Editing a minibinder against a Rhizobium DUF1902 protein

The starting design is a 65-residue minibinder that lays two helices against a DUF1902 domain-containing protein from Rhizobium.

Target sequence: MKHASIVVRADWDEEAGVWVASSNDIDGLAIEAHTFEALKAKVAAAITDLFELNGFSSSLPEIPIHIMAGQIVRIPNPTC

Starting design: RRSYRERAEEEIKPYLRAFAERIRRVSKKEEKERLIRAFKRLYDHYASSSPIDISLDELLAIIRQ

Folding the sequences together gives this model.
């Protein structure tokens, strides 16, 4: 219970046309995917392997991961 | 501004190299073999998401030094 939820940010990279996942809570997480659904699956698999490699220890039967998606939407300025 | 591929080169490649060096130093055979298997899966996650300018064979060579 000392650890808050693990947070993953998913940002849309408009130039590359992909979602990009990163986290301040998980060293080495750098995943991209064309859709948010594919990103979620890849992130889960990568985190599992990263936890194994780093010796992550938890008594919880499941580890909750909070995935937050962000995207910039631009609209024409109606006053121009 | 840096693209995802530029960030992977600057951040992920040295991270993978450092991980390989950590695994190289593991002396217990069973533990080392387990870590190598997990490391190969991790590499595949990164390589399938974005090209990395270091091959799995190069990283395994570091482990086997």
């Amino acid at each position: 219970m000392k650890h808050a939820s693990i947070v993953v940010r998913a940002d849309w990279d408009e130039e590359a046309g992909v979602w990009v996942a990163s986290s301040n809570d998980i060293d080495g997480l750098a995943i991209e995917a064309h859709t948010f659904e594919a990103l979620k699956a890849k992130v889960a698999a990568a985190i599992t392997d990263l936890f194994e490699l780093n010796g992550f220890s938890s008594s919880l039967p499941e580890i909750p991961i909070h995935i937050m998606a962000g995207q910039i939407v631009r609209i024409p300025n109606p006053t121009c | 501004r840096r693209s995802y591929r530029e960030r992977a080169e600057e951040e992920i490649k040295p991270y993978l190299r450092a991980f390989a060096e950590r695994i190289r130093r593991v002396s217990k055979k069973e533990e080392k073999e387990r870590l190598i298997r997990a490391f190969k899966r991790l590499y595949d996650h990164y390589a399938s998401s974005s090209p990395i300018d270091i091959s799995l064979d190069e990283l395994l060579a570091i482990i086997r030094q």

On the binder's helix 1, Y4 and I12 rest on target strand residues V20 and A30, Y15 meets target D27, G28 and L50, and F19 covers target L53 and N54. On helix 2, L35, A38 and L42 gather around target L53, while R34 and R41 pair with nearby acids. Y46 and S49 hydrogen-bond to the target's backbone.

All structures and binding outcomes here are computed predictions, not measurements. Each step edits the best design so far, the incumbent. Residues belong to the binder unless marked as the target's.

1. Is Y4K/S49E an improvement over the incumbent? No, it is predicted to be on par. K4 leaves target V20 for D11 and D13. E49 gives up the hydrogen bond to target E32's backbone but bonds to target H34 and forms a salt bridge with target K42. Gains and losses may cancel, and the starting design stays.

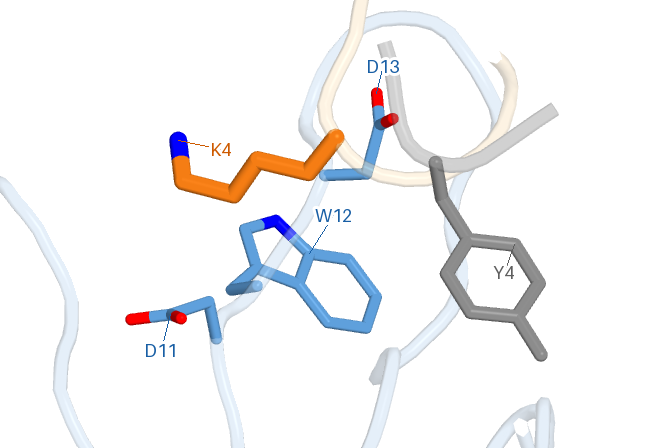
Y4K near target D11, W12 and D13, with the old binder laid onto the new pose, the old side chain gray, the new orange and target residues blue. In every panel, a dashed line is a polar contact in that particular model; the text goes by what most predictions agree on, which may be fewer bonds.

2. Could R34K/Y46F give a tighter hold? No, the modelled hold is looser. R34 formed a salt bridge with target E52, and Y46 bonded to target G28's backbone. Phenylalanine lacks the hydroxyl that probably made that bond, but the variant cannot be placed reliably, and either edit could be responsible.

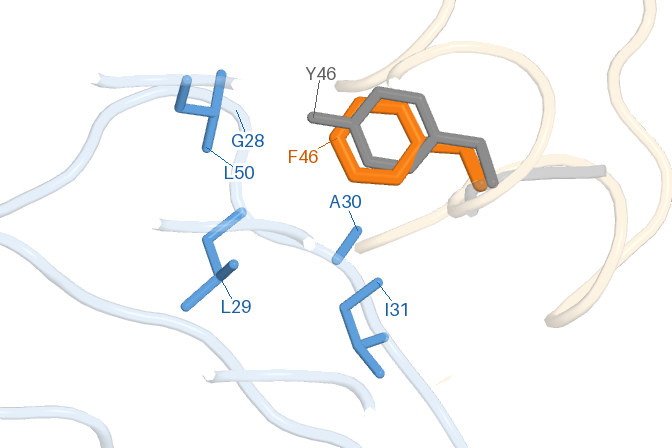
Y46F beside target G28, A30 and I31.

3. Is I36V/S49T a stronger binder or a weaker one? Neither; it is predicted to bind equivalently and is not kept. Position 36 has no lasting target contact either way. T49 retains serine's hydroxyl and the backbone bond to target E32, and reaches target H34 and K42, without evident net benefit.

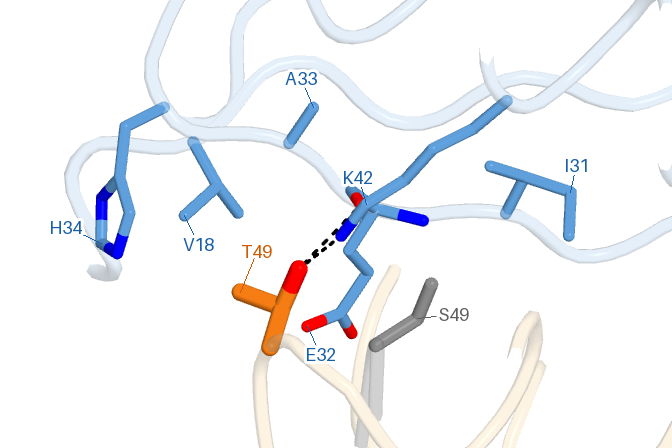
S49T among target E32, H34 and K42.

4. What outcome is expected for Y4L/I23K? Binding is likely impaired. Y4 lay against target V20, while I23 only grazed target L53. A charge near that leucine may be unwelcome, though there is no dependable pose to show it.

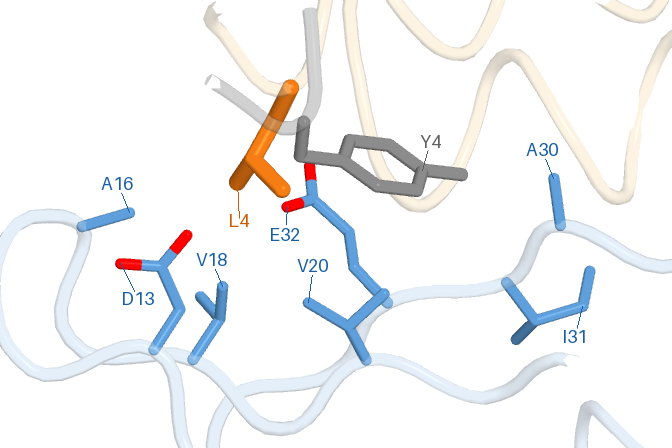
Y4L laid onto the earlier pose, near target D13, V18 and V20.

5. How does Y4H/R22V change binding? It is predicted to erode it. Histidine offers target V20 a smaller, more polar ring, and valine, a poorer helix former, replaces an arginine that brushed target L53 and N54. With the variant's placement uncertain, the cause remains open.

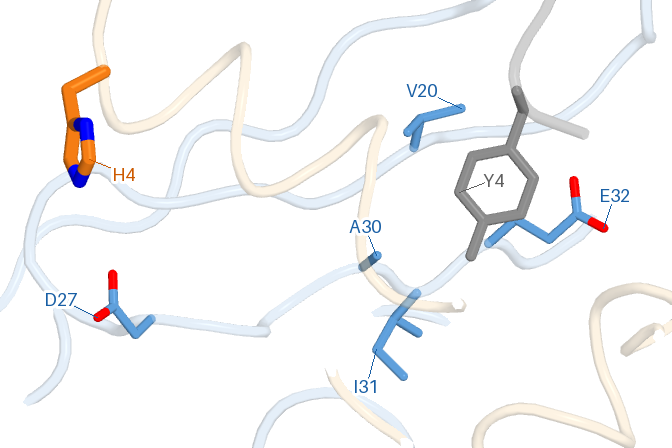
Y4H laid onto the earlier pose, near target V20, A30 and E32.

6. Is Y4P/H45Y likely to help or harm binding? It is expected to harm it. Proline removes the ring against target V20, and tyrosine replaces a histidine that fitted against target A45 and A46 and bonded to target D49. The larger ring may crowd that helix, but no reliable pose emerges.

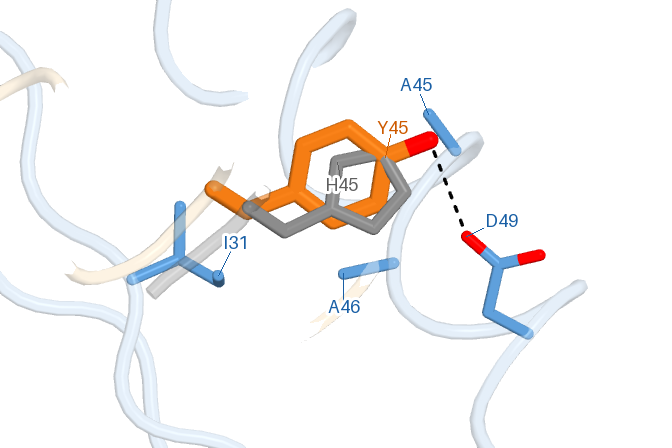
H45Y beside target I31, A45, A46 and D49.

7. Does E9Q/F19S improve on the incumbent? Yes, the predicted improvement is large, and both edits carry forward. S19 largely withdraws from target L53 and N54. Y15 now leans on and bonds to target N54, giving up its backbone bond to target D27. Perhaps the smaller serine makes room for this. Q9, now just touching target E32, also removes a negative charge near that acid, so neither edit can claim the gain alone.

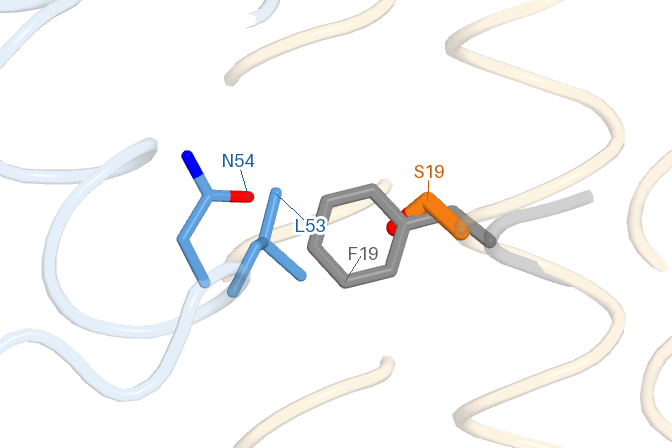
F19S next to target L53 and N54.

8. Could Y4P/R22K tighten the hold? No, the modelled hold stays similar, and the incumbent remains. P4 keeps contact with target D11, D13 and V20, K22 loses arginine's hydrogen bond to target N54, and R7 gains a salt bridge with target D11. Proline's acceptance here points toward H45Y as the trouble in step 6, although the background differs.

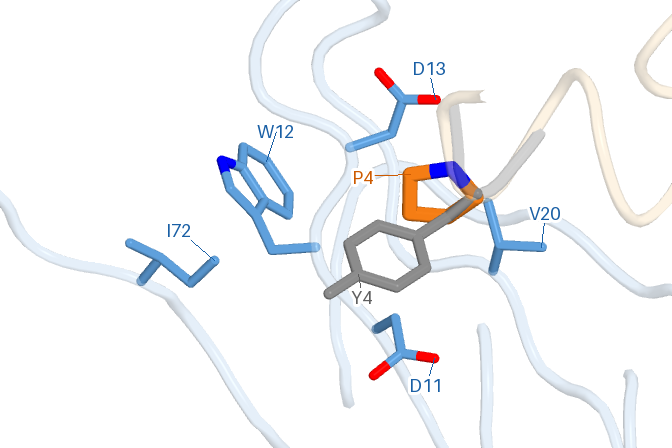
Y4P among target D11, W12, D13 and V20.

9. Which describes A18R/S49T, stronger or weaker? It is a stronger binder in the prediction and becomes the incumbent. A18 made no steady contact, whereas the long arginine reaches a salt bridge with D27 in a target loop. T49 stays against target E32 but loses the backbone bond. Since S49T brought no evident gain in step 3, the new charge pair is the likelier explanation, though it is not tested alone.

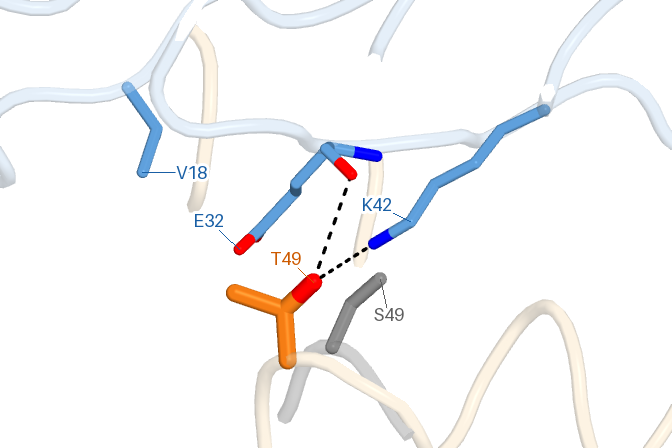
S49T near target V18, E32 and K42.

10. What should we expect from Q9N/R41Y? Binding is likely much impaired. In the incumbent, Q9 bonds to target E32, and R41 bridges target D49 and E52. Asparagine may fall short, and tyrosine cannot supply the positive charge, but no trustworthy pose confirms either idea.

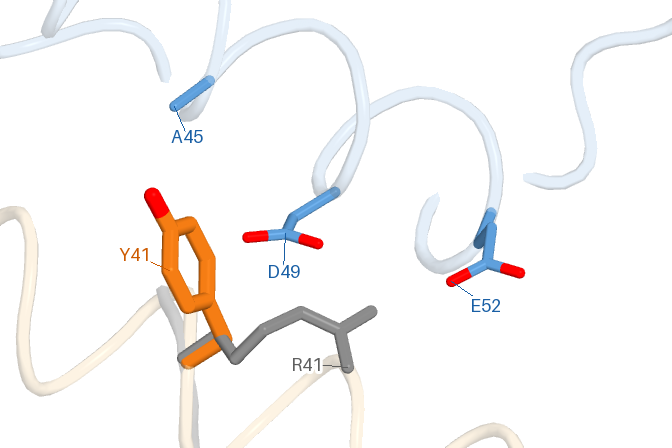
R41Y laid onto the earlier pose, beside target A45, D49 and E52.

11. What does Y15N/L35R do to binding? It sharply erodes predicted binding. Y15 spanned target D27, G28, L50 and N54, while the small N15 reaches only target G28. R35 still touches target L53 but leaves E52, and the salt bridges from R18 and R34 disappear. Losing the ring plausibly unsettles this patch, though the added charge may contribute.

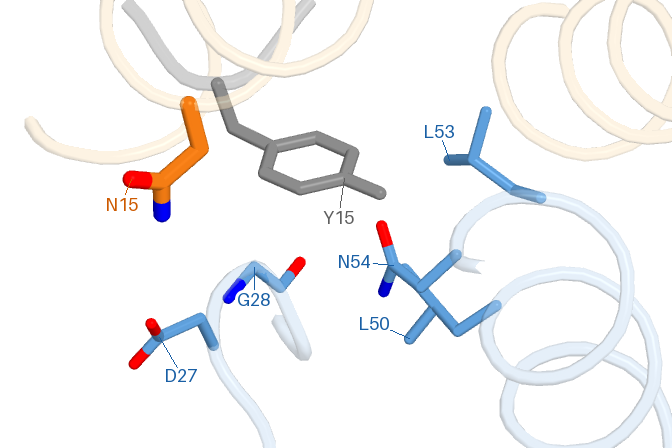
Y15N among target D27, G28, L50 and N54.

12. Would R5L/S48E help or harm? It is predicted to be neutral, so neither edit is kept. L5 loses the salt bridge with target E32 but touches target V20 and keeps its own backbone's bond to target D13. Position 48, previously without steady contact, now pairs with target K42, which may compensate.

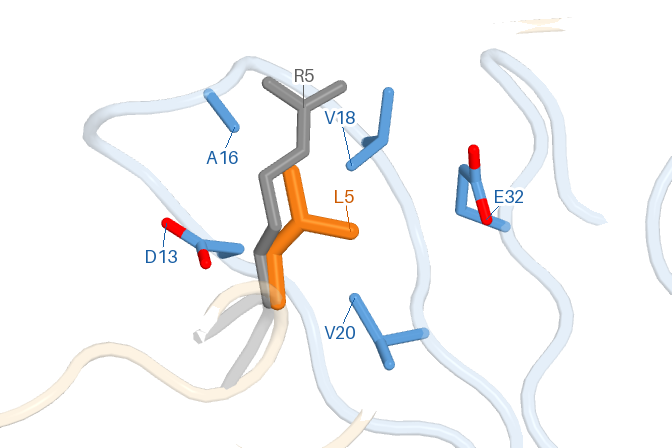
R5L near target D13, A16, V20 and E32.

13. Is R5G/Y15F an improvement? No, it is a large predicted setback. G5 keeps only the backbone bond to target D13, losing target A16 and E32, and glycine may loosen helix 1. F15 still lies on target D27, G28 and L50 but, lacking a hydroxyl, loses target N54. Either loss could matter.

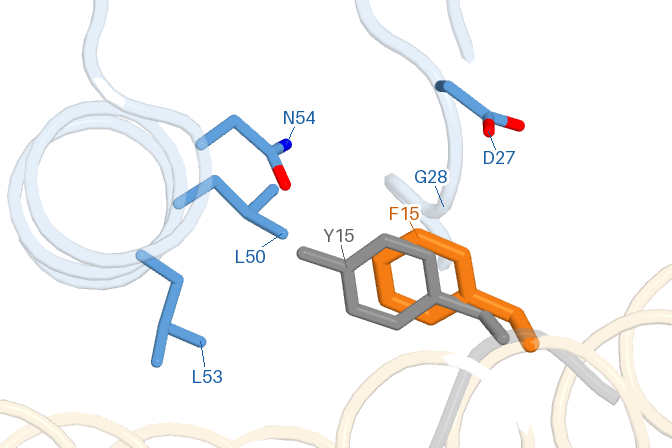
Y15F among target D27, G28, L50 and N54.

14. Could L16A/H45Q give a tighter hold? Yes, the computed hold is tighter, and this becomes the incumbent. Position 16 has no steady target contact before or after. Q45 stays against target I31 and adds a hydrogen bond to target K42's backbone, while A8 settles on target A30. The flexible amide may fit better than a ring, though L16A could act indirectly.

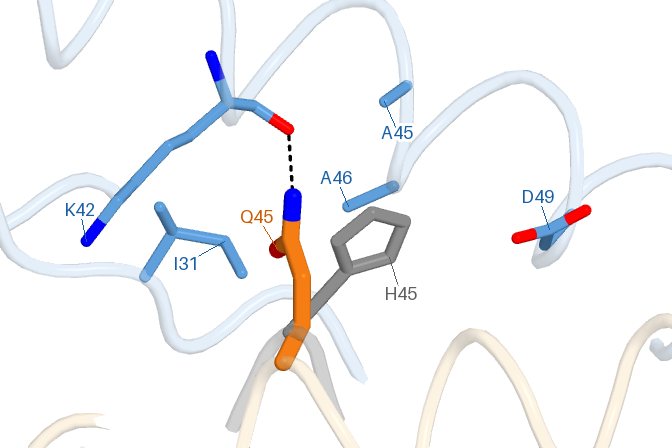
H45Q beside target I31, K42 and D49.

15. Does S19N/F39I make a stronger binder or a weaker one? A far weaker one, by prediction. S19 skimmed target L53 and F39 rested against it. Enlarging the first while trading the second's ring for a branched chain may spoil the fit around that leucine, but the variant's pose is too uncertain to tell.

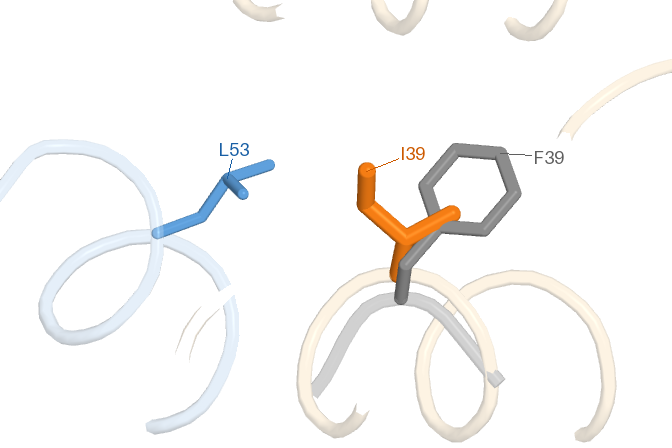
F39I next to target L53.

16. What is the expected result of S3K/T49Y? Binding is likely to be severely impaired. S3, in a loop, hydrogen-bonded to target D13, and T49 sat against target E32. Both replacements are much larger and may not fit along these strands, although no reliable pose shows a clash.

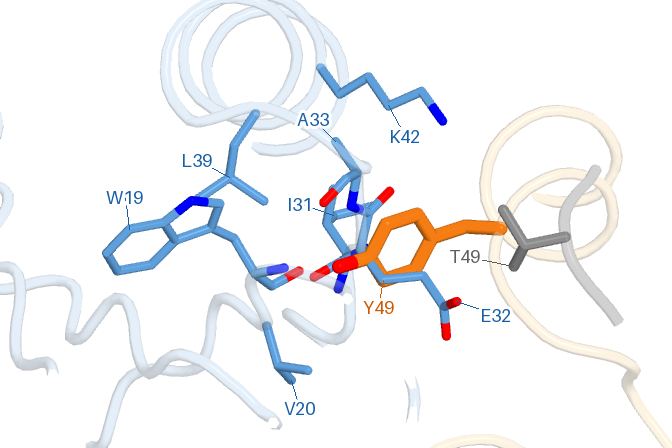
T49Y laid onto the earlier pose, near target E32, A33 and K42.

The best design is the incumbent from step 14. It carries E9Q/L16A/A18R/F19S/H45Q/S49T, has a confidently modelled interface, and is predicted to bind far better than the start.

Final design: RRSYRERAQEEIKPYARRSAERIRRVSKKEEKERLIRAFKRLYDQYASTSPIDISLDELLAIIRQ

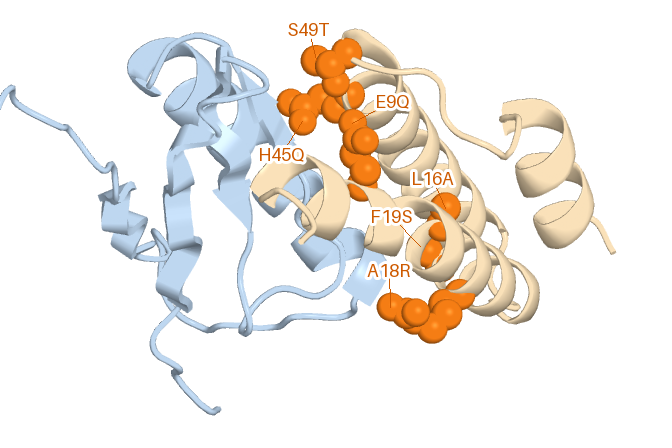
The final complex, with the target pale blue, the binder pale orange and side chains that differ from the start as orange spheres.

What does this target want? The predictions favor nonpolar packing around target L50 and L53, supplied by L35, A38, F39 and L42, bordered by arginines: R18 for target D27, R34 for target E52, and R41 for target D49 and E52. They favor tyrosines at 15 and 46, which combine packing with hydrogen bonds to target N54 and G28. A small residue at 19 and glutamines at 9 and 45 accompany the gains.

Along the target's strands, S3, Y4, R5, A8, I12 and T49 complete the interface, with some freedom at 4, 5 and 49. Because edits came in pairs, the warnings are tentative, but the predictions argue against bulky rings at 19, 45 or 49, glycine at 5, removing the charge at 41, and stripping the hydroxyl from Y15 or Y46.